The starting design was a nanobody set against a DUF1508 domain-containing protein from Pseudomonadota. Residues are numbered sequentially along each chain, not by an antibody scheme.

Target: MSSKFELFRSPKDNLFYFHLKNSKGEIILQSEGYTTKANCQNGIRSVKKNAALDKAYQTNAKHFSLKSVDNGKIIASSEKYASEELAQKGMAAVKKNAPNAESIDLTVRKRTVKNK

Starting nanobody: QVQLVESGGGLVQAGGSLRLSCAASGRTDSLSAMGWFRQAQGKEREFVATILLRYGLTYYTNSVKGRFTISRDDATNTVYLQMNSLKPEDTAIYYCAAIRKGKAINVKKESDYNYWGQGTQVTVSS

The two are predicted to dock like this:
């Protein structure tokens, strides 16, 4: 029920991506593709570091992006919203929830835990 | 491999408009961004505008905000730069450039761009 990052590998291009989802399961941030899982995990850490910093955001009417203040690289972007007001609410949700969101690696196959 | 071909440059009076096109061919599904740089005579090449291809998010240098619009046609792998309210200071060779997928990107940093077109001249007269 809390916000979470999900790391996955896209079958379309075999690159690693992450989403940040809110407590309703809606995507509020989505990354570019990374060639390695390690770099994608670094992207998640960079979101957590930068998400509280207003200067890390660039707003473009109905969507926004989050940049690293250290190197200016785009870490992740929102989806397009129906309105600028909704985009602002989405940005506030990222600021509030991203620093403490847990990370889930969907590329790891779940295993049945044997009973003792 | 990706090739970029610009078109639409020319001579225009101040206050006028031009639309630049950049057609991408080859492995265009490997691109994360496409955009424009420009180089005026005697100056370093500078960032103008870029669009992120996955999400459609756009970036502009400050001097062109409100006058220039970058857009794309996914069906034709073509990116456009609509340039309105042109000024003599916009006179430059305009280059299309693209960034390959696989890493975090700084859209304003020339060295992050992997592919470049030959350039098209835009001349804005008084």
């Amino acid at each position: 029920m809390s916000s979470k990052f999900e790391l996955f590998r896209s079958p379309k291009d075999n690159l690693f991506y992450f989403h940040l989802k809110n407590s309703k399961g809606e995507i509020i941030l989505q990354s570019e593709g990374y060639t390695t899982k390690a770099n994608c995990q670094n992207g998640i850490r960079s979101v957590k570091k930068n998400a509280a910093l207003d200067k890390a955001y660039q707003t473009n009417a109905k969507h926004f992006s989050l940049k690293s203040v250290d190197n200016g690289k785009i870490i992740a972007s929102s989806e397009k919203y129906a309105s600028e007001e909704l985009a602002q609410k989405g940005m506030a949700a990222v600021k509030k929830n991203a620093p403490n969101a847990e990370s889930i690696d969907l590329t790891v196959r779940k295993r049945t835990v044997k009973n003792k | 491999q990706v090739q970029l071909v610009e078109s639409g440059g020319g001579l225009v009076q101040a206050g006028g408009s031009l639309r630049l096109s950049c057609a991408a061919s080859g492995r265009t599904d490997s691109l994360s961004a496409m955009g424009w740089f420009r180089q005026a005579q005697g100056k370093e090449r500078e960032f103008v505008a870029t669009i992120l291809l996955r999400y459609g998010l756009t970036y502009y240098t400050n001097s062109v905000k409100g006058r220039f619009t970058i857009s794309r046609d996914d069906a034709t792998n073509t990116v456009y730069l609509q340039m309105n309210s042109l000024k003599p200071e916009d006179t430059a060779i305009y280059y299309c450039a693209a960034i390959r997928k696989g890493k975090a990107i700084n859209v304003k940093k020339e060295s992050d761009y992997n592919y470049w077109g030959q350039g098209t001249q835009v001349t804005v007269s008084s």

Every structure and binding outcome described here was computed, and none was measured.

The nanobody sat on two loops. In CDR2, Leu52 packed on the target's Ile74, Arg54 on its Tyr17, Tyr55 on its Gln30, Ser31 and Ser77, and Leu57 on its Asn60, His63 and Ser65. Thr58 and Tyr59 hydrogen-bonded to the target's Asn60 and Ser65, respectively. CDR3 made backbone hydrogen bonds to the target's Gly33, Thr35 and Ile74, while its Lys101 and Asp112 formed salt bridges with the target's Asp13 and Lys73.

The first design changed tyrosine 55 to phenylalanine and aspartate 112 to glycine, and predicted binding was far weaker than for the start. No reliable pose emerged. The changes removed the hydroxyl of a tyrosine that had hydrogen-bonded to the target's Ser31 backbone, and the charge paired with its Lys73, but their effects could not be separated.

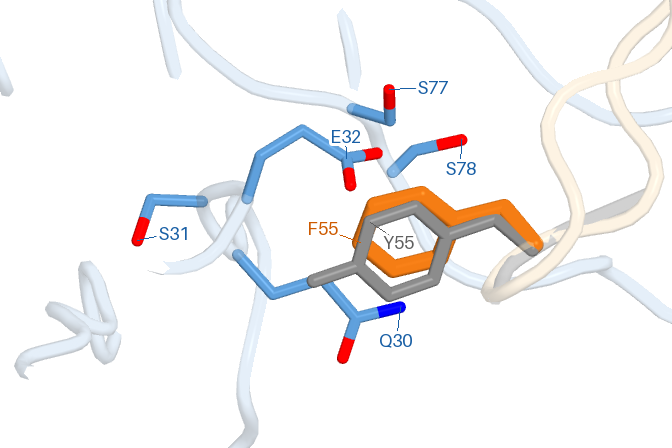
Tyrosine 55 to phenylalanine, laid onto the earlier pose near target Gln30, Ser31 and Ser77, with the old side chain gray, the new one orange and target residues blue. In every panel, a dashed line is a polar contact in that particular model; the text counts only contacts that most of the models share.

Changing leucine 57 to arginine and lysine 101 to glutamine was strongly disfavored by the calculation. The complex could not be placed with confidence. Arginine put a long, charged chain where leucine had packed near the target's His63, and neutral glutamine could not keep the salt bridge to its Asp13.

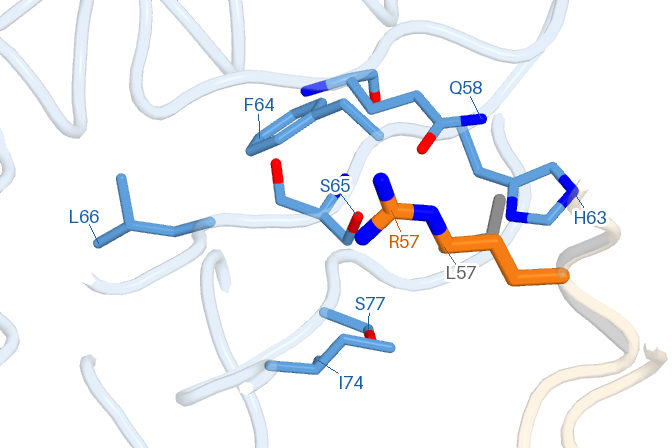
Leucine 57 to arginine, laid onto the earlier pose near target His63 and Ser65.

With leucine 57 to glycine and tyrosine 59 to lysine, the modelled interaction got much weaker. There was no dependable pose. Glycine left no side chain to pack, and lysine replaced a ring that had rested on the target's Gln58 and Ile74, so CDR2 may have lost too much support.

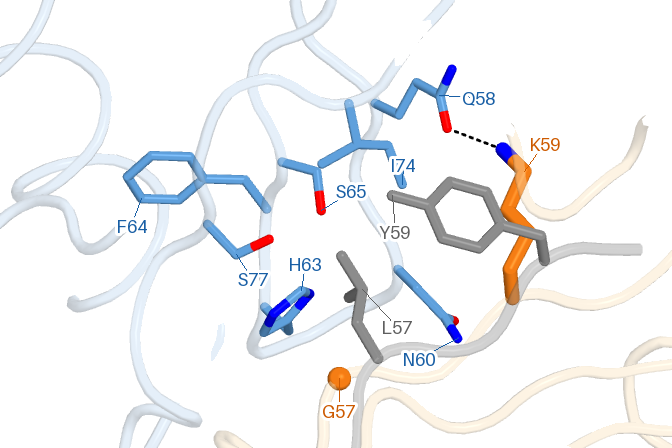
Tyrosine 59 to lysine and leucine 57 to glycine, with target Gln58, His63, Ser65 and Ile74.

A design with arginine 54 to asparagine and tyrosine 55 to tryptophan scored below the start. The shorter asparagine only grazed the target's Tyr17 and Glu32, losing arginine's hydrogen bond. Tryptophan packed on the target's Gln30 but gave up the contacts with its Ser31 and Ser77. Elsewhere, the binder's Leu52 and Asn106 also lost contacts, although Thr58 gained a backbone hydrogen bond.

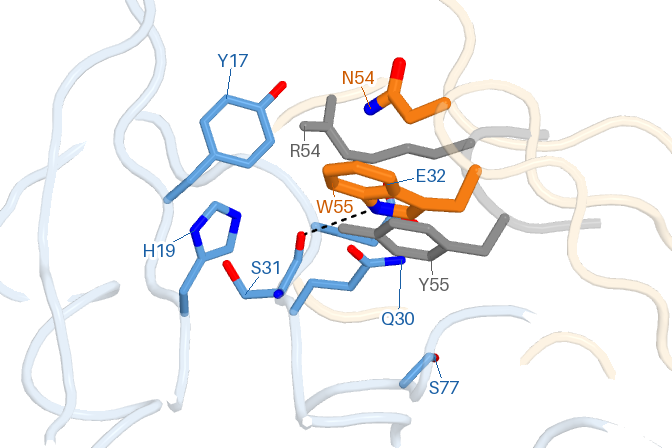
Tyrosine 55 to tryptophan and arginine 54 to asparagine, with target Tyr17, Gln30 and Ser31.

Tyrosine 55 to threonine, paired with lysine 101 to asparagine, was predicted to diminish binding sharply. The model settled on no trustworthy arrangement. Threonine offered less surface to the target's Gln30, and asparagine had neither the charge for its Asp13 nor lysine's long stem to lay against its Leu15.

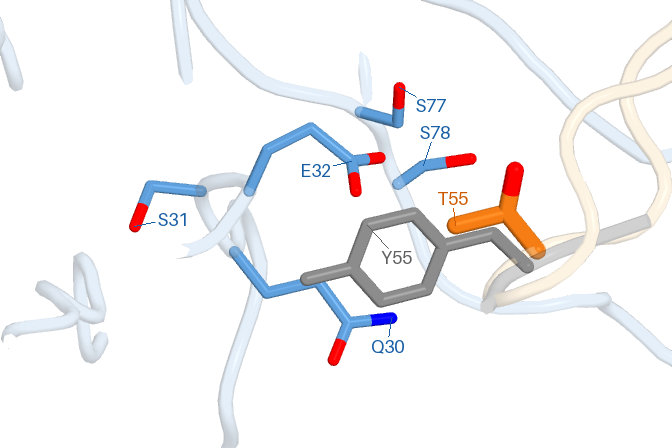
Tyrosine 55 to threonine, with target Gln30, Ser31 and Ser77.

Glycine 102 to alanine, made alone, left predicted binding far weaker. One added methyl group was enough to leave the pose uncertain. The glycine's backbone had hydrogen-bonded to the target's Gly33 and Thr35. Such a close approach probably left no room for a side chain, or required backbone angles that glycine adopts most easily.

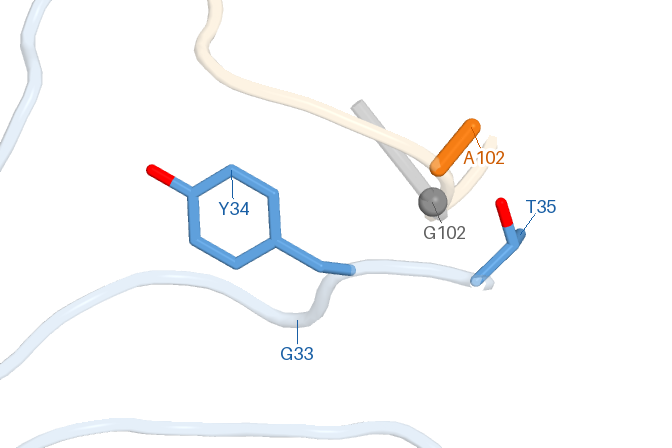
Glycine 102 to alanine, with target Gly33, Tyr34 and Thr35.

When the change was threonine 58 to serine, the design scored about level with the start, which remained the current lead. The hydrogen bond to the target's Asn60 faded to a light touch, and the binder's Leu52 and Tyr55 lost some packing. Meanwhile its Gly56 and Leu57 reached the target's Lys80, which may have offset those losses.

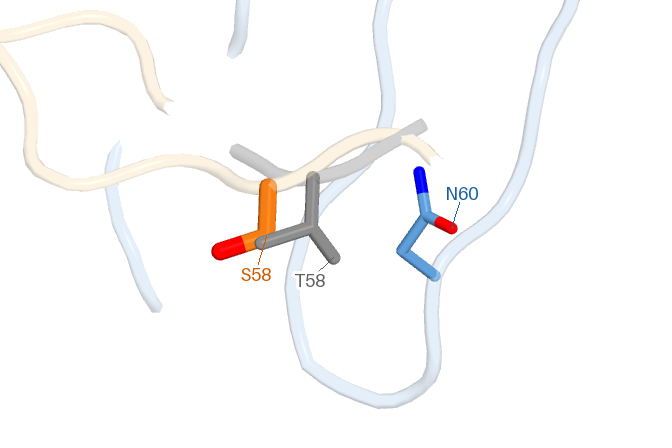
Threonine 58 to serine, with target Asn60.

Alanine 104 to proline was predicted to boost binding, and this design became the current lead. Alanine had packed on the target's Lys73 and made a backbone hydrogen bond to it. Proline lost that bond but packed on the target's Tyr34 as well as Lys73. Its ring probably filled the space better and may have stiffened CDR3. The gain came despite lost contacts at the binder's Leu52, Tyr55 and Asn106.

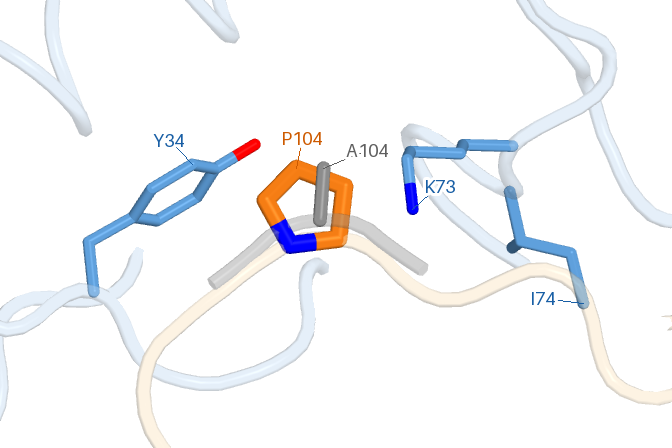
Alanine 104 to proline, with target Tyr34, Lys73 and Ile74.

On top of the proline, isoleucine 99 to valine and isoleucine 105 to phenylalanine made the modelled interaction stronger, and both were carried forward. The contacts did not explain why. Position 99 had no lasting target contact before or after, and position 105 kept its backbone bond to the target's Ile74. The binder even lost Lys103's backbone bond to target Gly33 and Asp112's salt bridge to target Lys73.

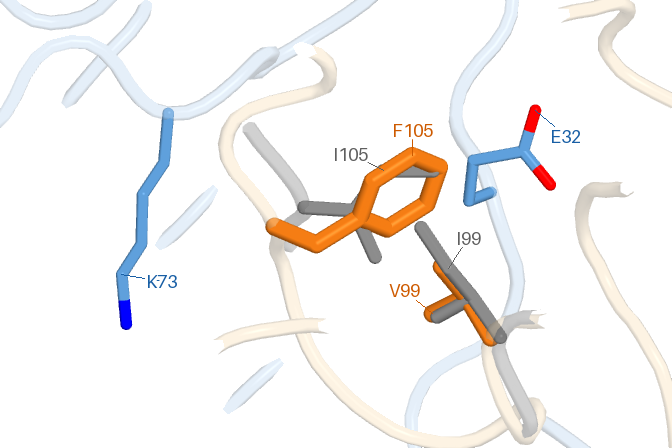
Isoleucine 105 to phenylalanine and isoleucine 99 to valine, with target Glu32 and Lys73.

The next design, with tyrosine 59 to leucine and glycine 102 to asparagine, scored far below the current lead. Its placement was unresolved. Leucine could not supply tyrosine's hydrogen bond to the target's Ser65, and asparagine added a side chain where even alanine had been disfavored. The glycine change might have sufficed to explain the result.

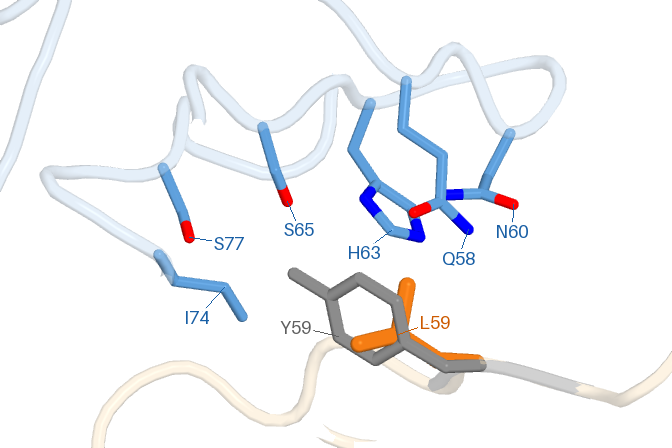
Tyrosine 59 to leucine, laid onto the earlier pose near target Gln58, Ser65 and Ile74.

The calculation heavily disfavored threonine 58 to histidine combined with proline 104 to phenylalanine. The nanobody took a different pose. Position 58, already only lightly engaged, made no stable contact, and phenylalanine lay among the target's Glu26, Ile28 and Tyr81, away from Tyr34 and Lys73. The larger ring may not have fitted proline's site.

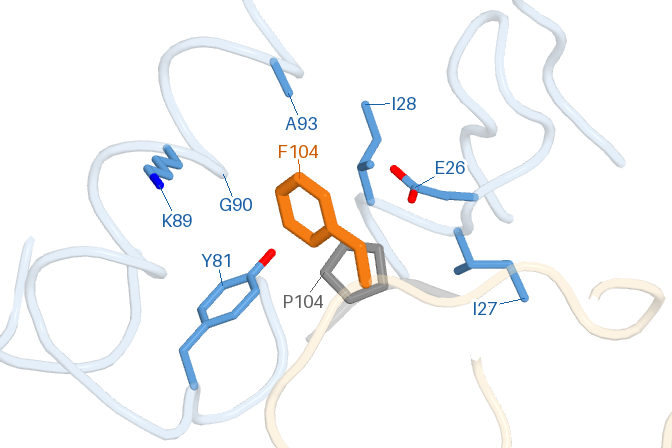
Proline 104 to phenylalanine near target Glu26, Ile28 and Tyr81, with the old binder laid onto the new pose.

Predicted binding was much weaker after tyrosine 55 to glutamate and lysine 101 to arginine. The pose shifted, taking position 55 from the target's Gln30 and Ser31 to its Phe8, Ser10, Tyr17 and His19. Arginine paired with the target's Glu79 instead of Asp13. Keeping a positive charge therefore did not guarantee the original salt bridge, though the glutamate may have driven the move.

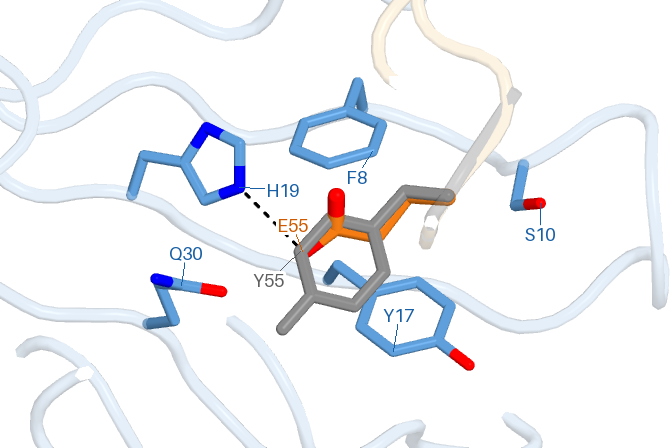
Tyrosine 55 to glutamate near target Phe8, Ser10, Tyr17 and His19, with the old binder laid onto the new pose.

Leucine 57 to valine with phenylalanine 105 to arginine greatly weakened the modelled interaction. This binder also relocated. Valine packed on the target's Phe8 instead of His63, and the backbone at 105 bonded to the target's Ile27 instead of Ile74. Either the shorter side chain or the new charge could have unsettled the earlier fit.

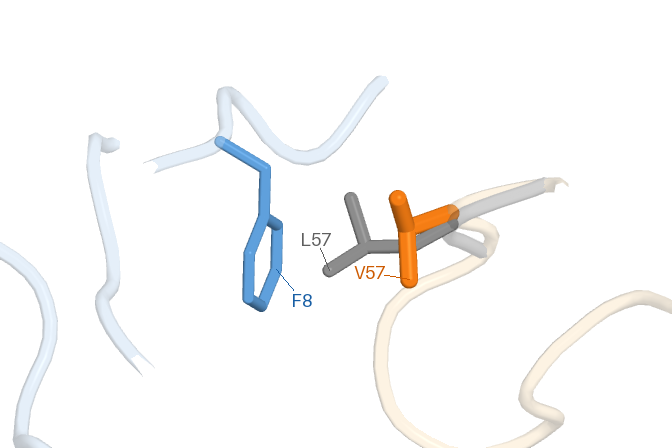
Leucine 57 to valine near target Phe8, with the old binder laid onto the new pose.

Serine 32 to threonine, in the binder's CDR1, together with tyrosine 55 to leucine scored above the current lead and replaced it. Threonine hydrogen-bonded to the target's Glu32, which serine had only brushed. Leucine made little contact, but neighbouring Arg54 gained a salt bridge to the same glutamate and a hydrogen bond to the target's Ser31 backbone, formerly tyrosine's partner. Removing the ring may have made room for the arginine, although neither change was tested alone.

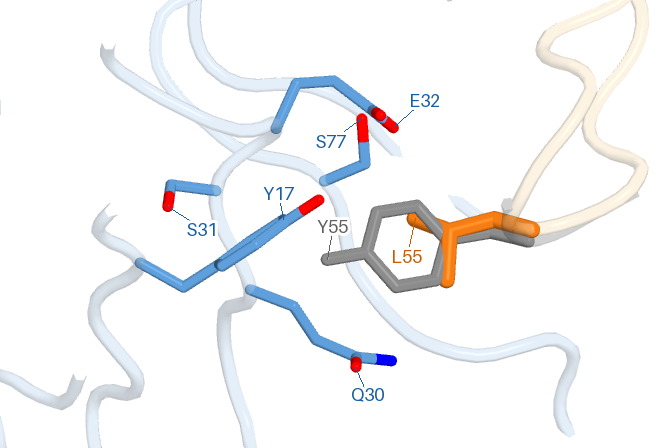
Tyrosine 55 to leucine, with target Tyr17, Gln30, Ser31 and Glu32.

Lysine 101 to arginine and asparagine 106 to tyrosine were together predicted to diminish binding severely. No convincing pose remained. In the current lead, Asn106 hydrogen-bonded to the target's Asn71 backbone and packed on its Gly72 and Lys73. Tyrosine may have been too bulky for that loop, or arginine's broader tip ill suited to the target's Asp13 and Leu15.

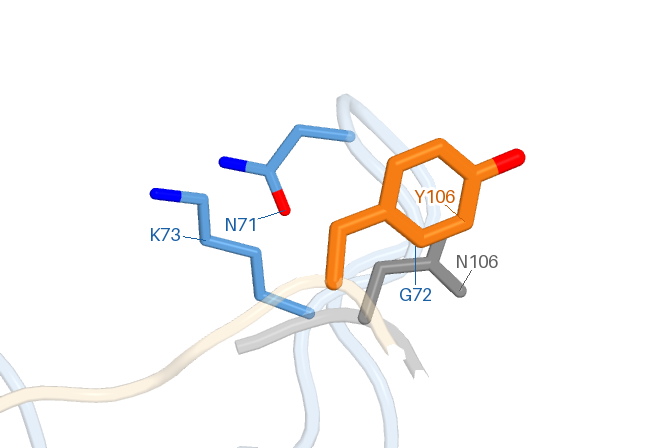
Asparagine 106 to tyrosine, with target Asn71, Gly72 and Lys73.

Arginine 54 to asparagine, this time with phenylalanine 105 to tryptophan, scored far below the current lead. Asparagine lost arginine's hold on the target's Tyr17, Ser31 and Glu32. Tryptophan added a hydrogen bond to that glutamate and packing on the target's Ile74, and the binder's Thr58 and Asn106 gained hydrogen bonds. These additions apparently could not make up for the arginine, though tryptophan may have carried its own cost.

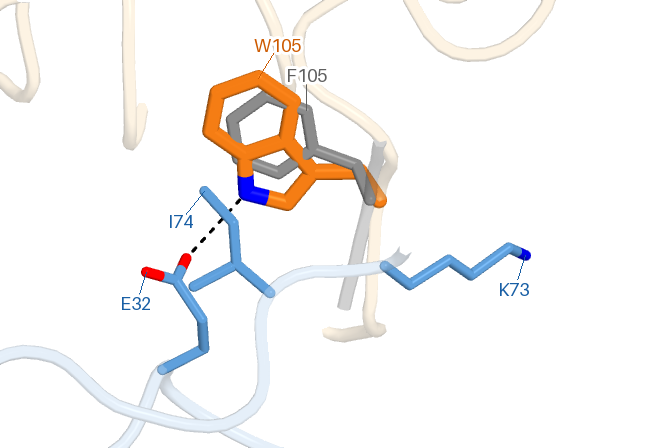
Phenylalanine 105 to tryptophan, with target Glu32, Lys73 and Ile74.

The best design overall carried serine 32 to threonine, tyrosine 55 to leucine, isoleucine 99 to valine, alanine 104 to proline and isoleucine 105 to phenylalanine. Its predicted binding was far stronger than the start's, and its interface was modelled with confidence.

Best design: QVQLVESGGGLVQAGGSLRLSCAASGRTDSLTAMGWFRQAQGKEREFVATILLRLGLTYYTNSVKGRFTISRDDATNTVYLQMNSLKPEDTAIYYCAAVRKGKPFNVKKESDYNYWGQGTQVTVSS

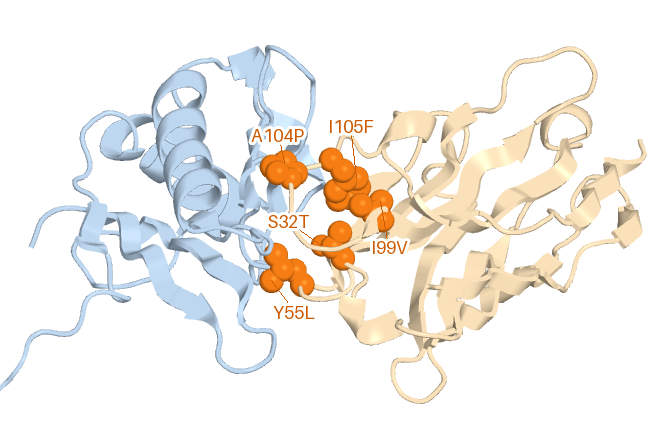
The whole final complex, with the target pale blue, the binder pale orange and side chains that differ from the start as orange spheres.

For this target, the predictions favor a CDR3 that lies backbone to backbone with the target's Gly33, Thr35 and Ile74. The clearest lessons, from single changes, are glycine at binder position 102 and a compact proline at 104 against the target's Tyr34 and Lys73. Paired changes more tentatively support Lys101 for the target's Asp13, phenylalanine at 105, and a small polar Asn106 beside the target's Asn71.

Around the target's Glu32, they favor a hydroxyl from Thr32 and a long, positive Arg54, with a modest nonpolar leucine at 55. Leu57 supplies packing on the target's His63, and Tyr59 offers a ring for its Ile74 and a hydroxyl for its Ser65 and Ser77. Position 58 tolerates serine. The calculations argue against adding a side chain at 102 and, less certainly, against shortening Arg54, replacing Lys101, Leu57 or Tyr59, or putting large aromatic rings at 104 or 106.